Client: The target is a GntR family transcriptional regulator from Acidimicrobiia, possibly a single domain of it: MRIWIDESARVPPYEQLRAQLRLMVSSGRLKPRERLPPIRSMAEELRLAPGTVARAYRELEWAGIVEGRGRAGTFVVDEPPVAFSVVERQLADAAEAFAAEADRLGAGQQAAMLALETAFASRSDPEMEAD
The starting binder is a nanobody: QVQLVETGGGLVQAGGSLRLSCATSGFIFKLNAMGWYRQAPGKERELVASILPGGKTRYADSVKGRFTISRDNAKNTISLEMNSLKPDDTAVYYCNIVAPLPGLGENWGQGTQVTVSS

Predicted structure:
């Protein structure tokens, strides 16, 4: 399981973790009934406070994506609310392809994210459509 | 784009009641878990109640039995009925999607202030 926390980002670490786990469920990398890592293990791996990880897991549970089973741990629900549009699934697939290409080119994550942000900025400028 | 407009806040005495409302647009409301968050001065924003598309609810222990979240899928709104308010409930209250995919939940409304005086 590959999770990246940027402690210098404006987004709090628990939100970064929550968002990445959410995406893994939507993309199928975390399957129905799959067990998430124990909170302490995840916290050690990411060098986060256990309370930070617990908060992320709790918010995923409150969204109906995972469920806690006491001592047994936290599990992806049988039918996660991943009734997402075909667009969201296709976007997840495109993001995976982009990440793989960045890896093949030897680009770091920061350089890849900057390139993506630049691409969006060029496309969303209405005045550039005047051509 | 996602838009969220919170209303219904105000100043109340301890033990009082308020009902918050949230109007939403820019996403498929009926497919998303929705929640009420609050942020007290100097503290992080915290999730206090959630409601799934099917209507199942969850509450923080600090508000359980006092707060009731509801949703109206026809009007794309959620509400929070707050009873037996305590000074510790003082915060700006926000609504949003709970644990959204990246990019959906990044927009927040202005929130609505709730102030509970002792």
Where does it sit on the target?

Consultant: Mostly on target helices. CDR2 and the framework residue L47 lie around W62, with L52 of CDR2 against A63 and G64. R58 also reaches E61, and framework E44 pairs with R55. From CDR3, V98 meets W62 and A63, A99 meets R18, R22 and L60, and L101 rests among R22, L23, F84 and E88. Binder and target residues are numbered straight along the chains shown, not by an antibody scheme. The structures are computed models, and every outcome comes from comparing a prediction model's interface scores; nothing here is measured.

Client: Trial 1 is R to W at position 58, in CDR2. The arginine lies against the target's E61 and W62, and its side chain hydrogen-bonds to the backbone of E61. What does tryptophan do?

Consultant: It makes a far poorer predicted binder, so the starting design stands. The model no longer places the interface reliably, so no new contacts can be read. Tryptophan's rigid bulk probably suits this spot badly.

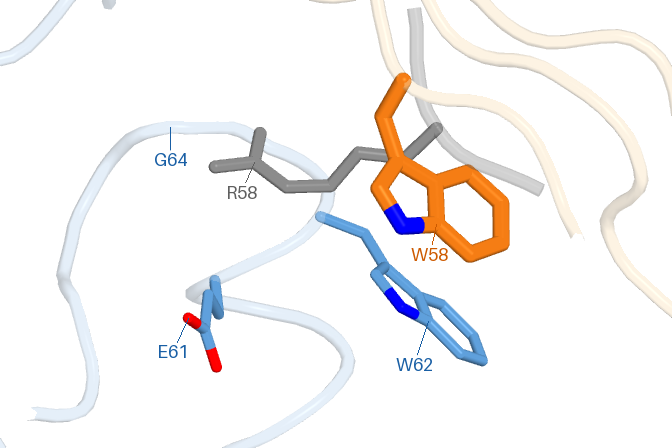
R58W, shown with the target's E61, W62 and G64; the old side chain is gray, the new one orange and the target blue. The close-ups each come from a single predicted structure, whose polar contacts are dashed; some don't hold up in repeat predictions, and the text doesn't count them.

Client: Trial 2 is S to N at position 50, also in CDR2. The serine touches W62 and its side chain hydrogen-bonds to that residue's backbone. Asparagine is polar too. Is that enough?

Consultant: No. The modelled interface deteriorates sharply, and the starting design is kept. The predicted placement becomes too uncertain to show what asparagine touches. Since polarity is retained, the larger size is the likelier problem.

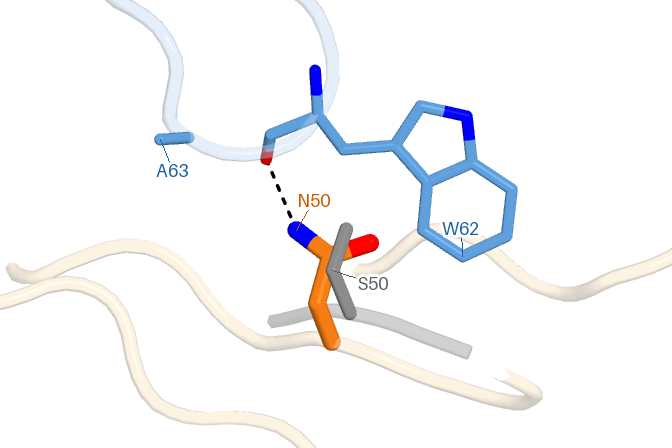
S50N beside the target's W62 and A63.

Client: Trial 3 pairs two changes: L to W at position 52 in CDR2, and L to T at position 101 in CDR3. L52 covers A63 and G64; L101 lies against R22, L23, F84 and E88. How does the pair do?

Consultant: It scores below the starting design in the prediction, which therefore remains the best. W52 keeps A63 and G64 and adds a side-chain hydrogen bond to the backbone of W62. T101, though, keeps only E88, and A99 loses L60. The smaller, more polar threonine may cover the target less well, but the trial can't separate the two changes.

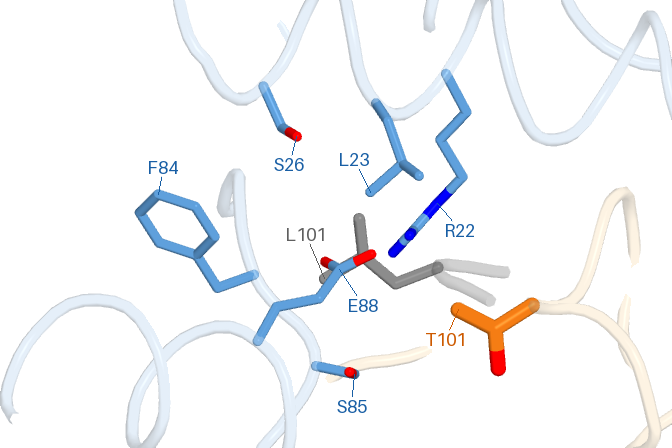
L101T, with the target's R22, L23, S26, F84, S85 and E88.

Client: Trial 4 returns to two of these positions in the starting design: R to M at position 58, and L to P at position 101. The old contacts are the ones already described. What happens?

Consultant: The modelled interface improves, and this double change becomes the best design so far. M58 still lies against E61 and W62 but gives up the arginine's hydrogen bond. P101 touches only R22. Fewer contacts don't explain a gain; one possibility is that methionine's flexible, uncharged chain suits W62. Neither change is tested alone.

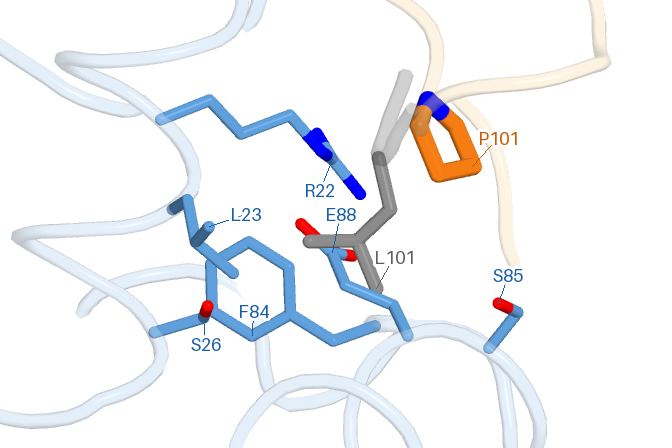
L101P, with the target's R22, L23, S26, F84, S85 and E88.

Client: Trial 5 changes S to F at position 50 and the new P to E at position 101. The serine has its W62 contacts, and the proline touches R22. Could the glutamate pair with that arginine?

Consultant: No such pairing can be read from the model. The variant is predicted to bind far more weakly, and the best design so far is unchanged. Neither new residue has a dependable position. Phenylalanine is much larger than serine, which may be the trouble, but the glutamate can't be cleared.

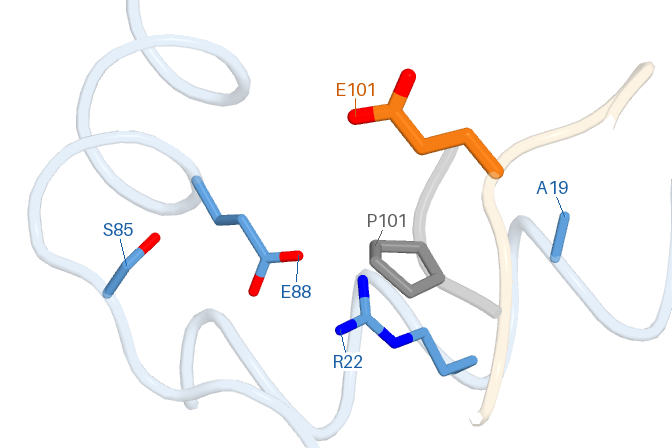
P101E, with the target's A19, R22, S85 and E88.

Client: Trial 6 enlarges two CDR3 neighbours: V to L at position 98 and A to F at position 99. V98 lies on W62 and A63. A99 touches R18 and L60, and its backbone hydrogen-bonds to R22. Does more greasy surface help?

Consultant: Far from it: this is a much poorer predicted binder, and it is not carried forward. The model loses its hold on how this loop sits. Both side chains grow, so crowding is a fair inference, with no way to say which matters more.

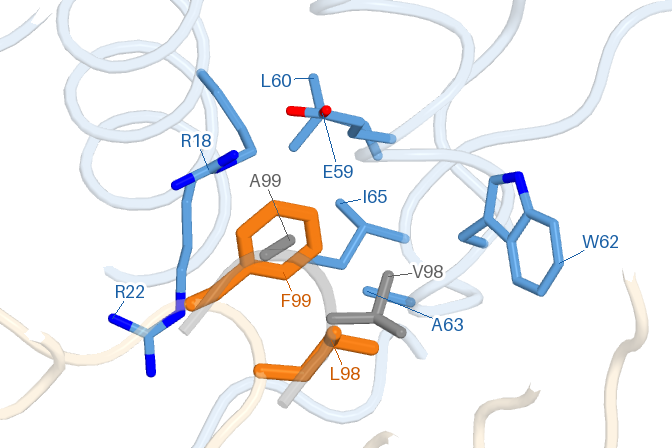
V98L and A99F, with the target's R18, R22, E59, L60, W62, A63 and I65.

Client: Trial 7 is E to Y at position 106, late in CDR3. The glutamate forms a salt bridge with the target's R10. What does tyrosine offer instead?

Consultant: More contacts, yet the variant scores below the best design so far in the prediction, and that design stays. Y106 lies against E15 and R18 and hydrogen-bonds to E59, while P100 gains R18, including a hydrogen bond from its backbone. The R10 salt bridge goes, as does A99's contact with L60. The contacts alone don't settle the result; tyrosine's bulk may disturb the loop.

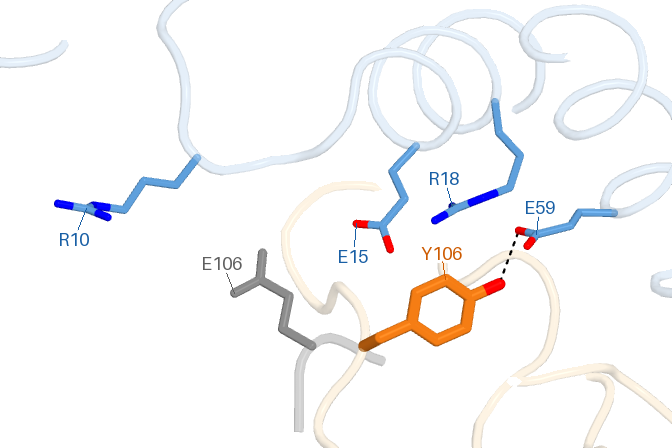
E106Y, with the target's R10, E15, R18 and E59.

Client: Trial 8 changes two CDR2 residues: S to D at position 50 and L to F at position 52. The serine holds W62, and the leucine covers A63 and G64. What is the verdict?

Consultant: Predicted binding is far weaker, so the best design so far is retained. The model gives no trustworthy position for either residue. Aspartate, like the other replacements tried at 50, is larger than serine, which may be the common difficulty. The share due to phenylalanine is unknown.

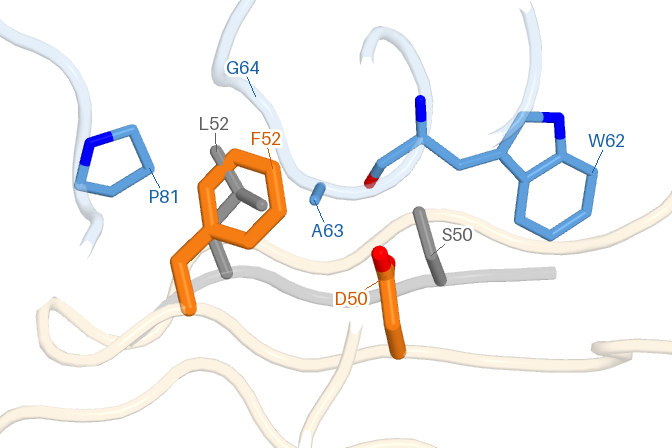
S50D and L52F, with the target's W62, A63, G64 and P81.

Client: Trial 9 is L to N at position 52, alone this time. It swaps a greasy side chain on A63 and G64 for a shorter-reaching polar one. Does it hold?

Consultant: Not well. The modelled interface deteriorates, though less severely than in the last trial, and the change is dropped. N52 makes only glancing contact with A63, G64 and P81. The whole binder shifts, and the framework loses its links to R55: the E44 salt bridge and a hydrogen bond from the backbone of R45. Asparagine probably covers this nonpolar patch too thinly.

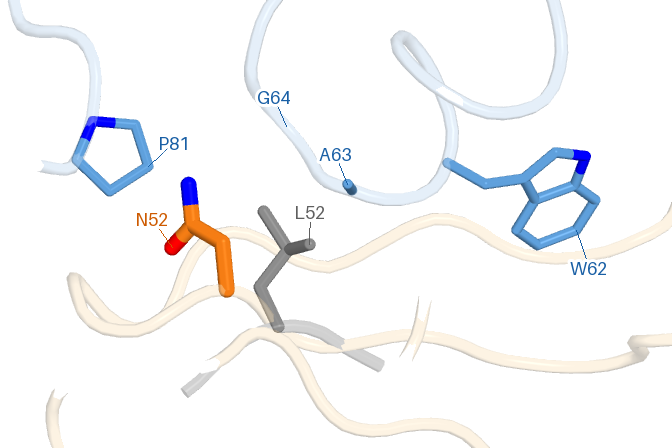
L52N, with the target's W62, A63, G64 and P81.

Client: Trial 10 joins S to L at position 50 with A to M at position 99. The serine is on W62; the alanine is on R18 and L60, with its backbone bonded to R22. Might flexible greasy chains fit better?

Consultant: They are not predicted to. The pair scores far below the best design so far, which stays in place. No reliable interface emerges to show new contacts. Both side chains are larger than those they replace, so lack of room is again the plain inference, though not assignable to one position.

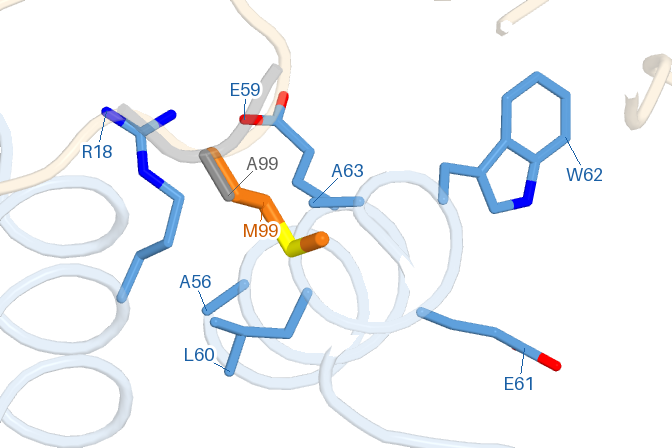
A99M, laid onto the earlier design's pose, with the target's R18, A56, E59, L60, E61, W62 and A63.

Client: Trial 11 changes A to I at position 33 in CDR1 and Y to T at position 59 in CDR2. The alanine sits against A63, while the tyrosine only grazes W62. Is there space for isoleucine?

Consultant: Probably not. The double change is a far poorer predicted binder and goes no further. The model can't settle on a position for either residue. Isoleucine's extra bulk near A63 is one candidate cause; losing the tyrosine's ring is another.

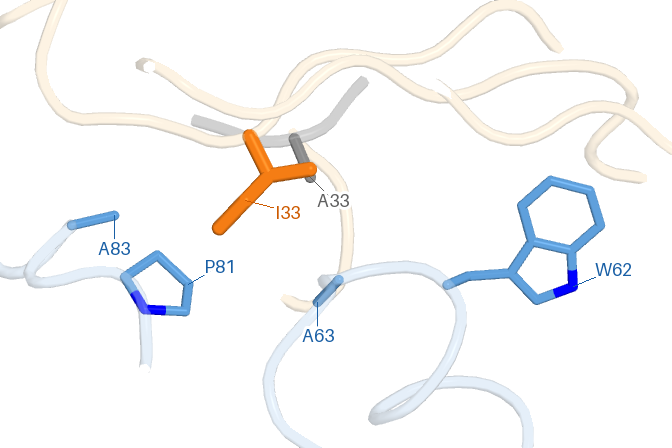
A33I, with the target's W62, A63, P81 and A83.

Client: Trial 12 takes I to D at position 28 in CDR1 and P to F at position 102 in CDR3. Neither old residue makes a steady contact with the target. Can such changes matter?

Consultant: They can: the pair is predicted to bind more tightly and becomes the best design so far. D28 still touches nothing steadily. F102 settles among A19, Q20, L23 and E88, and its backbone hydrogen-bonds to S85 and E88. P53 also reaches P81, and P101 reaches S85. The new aromatic surface is the likely source of the gain, but the aspartate was not tested separately.

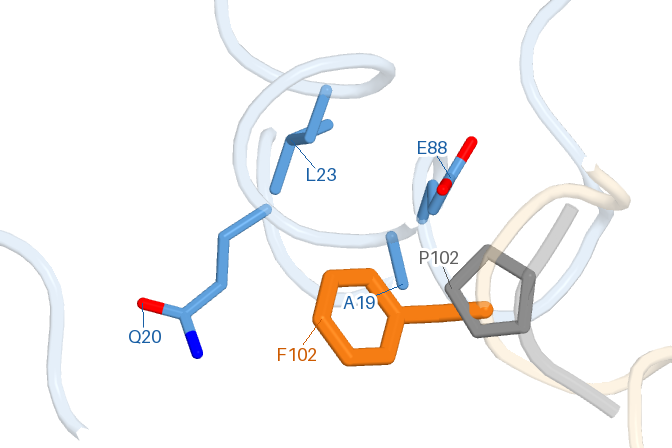
P102F, with the target's A19, Q20, L23 and E88.

Client: Trial 13 changes L to Y at position 52 and P to M at position 100 in CDR3. The leucine covers A63 and G64; the proline brushes R18 and R22. Does tyrosine do better on that patch?

Consultant: The variant scores far below the best design so far in the prediction, so that design is kept. Y52 still covers A63 and G64 and adds a side-chain hydrogen bond to the backbone of E61. M100 merely brushes the same arginines. F102 gains L91 and P101 gains F84, but P53 loses P81, P101 loses S85 and A99 loses L60. These exchanges don't clearly account for so large a drop.

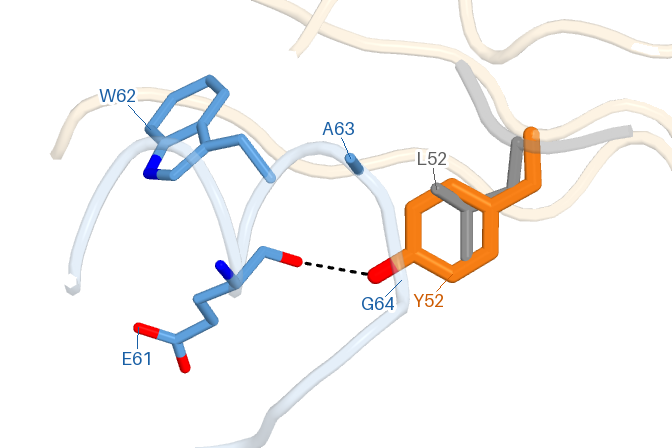
L52Y, with the target's E61, W62, A63 and G64.

Client: Trial 14 is E to G at position 106. In the best design so far, this glutamate lies close to the target's E15, so like charges face each other. What does removing the side chain do?

Consultant: The modelled interface improves, and the glycine is carried forward. G106 has no steady contact of its own, while P100 now rests against R18. The likely benefit is losing a repulsive charge without adding bulk, which also fits tyrosine's poorer result here.

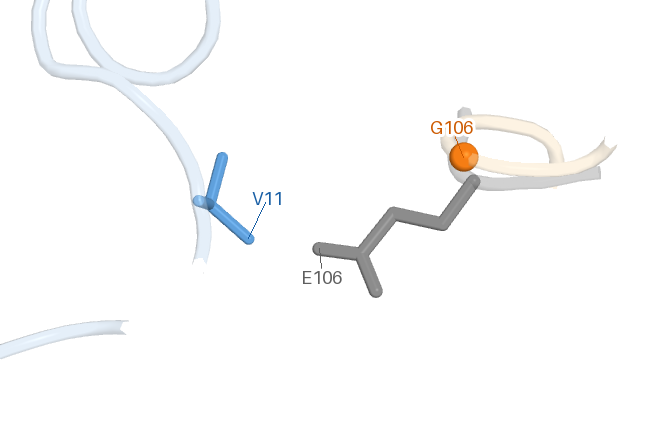
E106G, with the target's V11.

Client: Trial 15 pairs L to V at position 31 in CDR1 with L to R at position 52. L31 touches A83, and L52 covers A63 and G64. Can a charged residue work there?

Consultant: The pair is predicted to be about level with the best design so far, which stays as it is. V31 keeps A83. R52 keeps A63 and G64 and adds a side-chain hydrogen bond to the backbone of E61. Arginine's long chain may cover the patch as leucine does, with the new bond offsetting its charge.

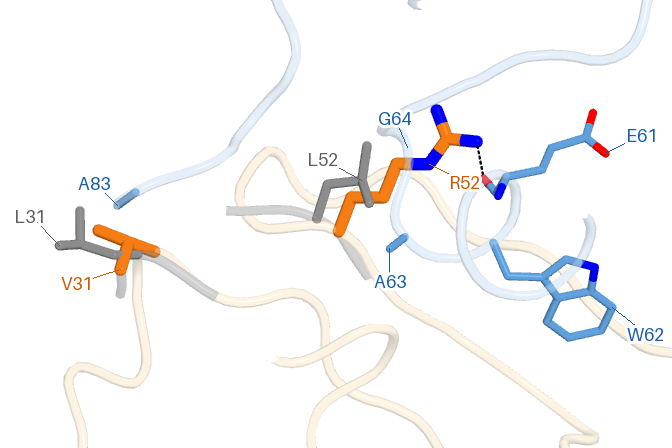
L31V and L52R, with the target's E61, W62, A63, G64 and A83.

Client: So which design finishes best?

Consultant: The one from trial 14, carrying I28D, R58M, L101P, P102F and E106G. It is a far better predicted binder than the start, with a confident modelled interface: QVQLVETGGGLVQAGGSLRLSCATSGFDFKLNAMGWYRQAPGKERELVASILPGGKTMYADSVKGRFTISRDNAKNTISLEMNSLKPDDTAVYYCNIVAPPFGLGGNWGQGTQVTVSS

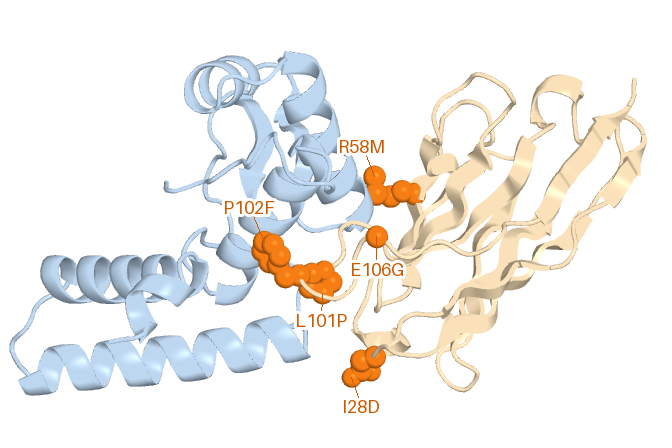
The whole final complex, with the target pale blue, the binder pale orange and the side chains that differ from the start as orange spheres.

Client: What does this target want from a binder?

Consultant: Around W62 and A63, the predictions favor small, close-fitting residues. Keep serine at 50: asparagine alone does badly, and every pair with a larger residue there does too. Keep alanine at 33 and 99 and valine at 98, with less certainty, since their enlargements were tested only in pairs.

At 52, favor a side chain that covers A63 and G64. Leucine serves well, and arginine looks tolerable beside L31V. Asparagine is poorer, and the aromatic residues appear only in poorer pairs. At 58, methionine is favored over tryptophan, though its gain came together with L101P.

Near A19, Q20, L23 and E88, an aromatic residue at 102 looks valuable, with the credit shared with I28D. At 106, opposite E15, favor glycine, and avoid both a negative charge and tyrosine's bulk. Finally, don't judge a change by its contacts alone: tyrosine at 106 gains several and is still predicted to bind more weakly.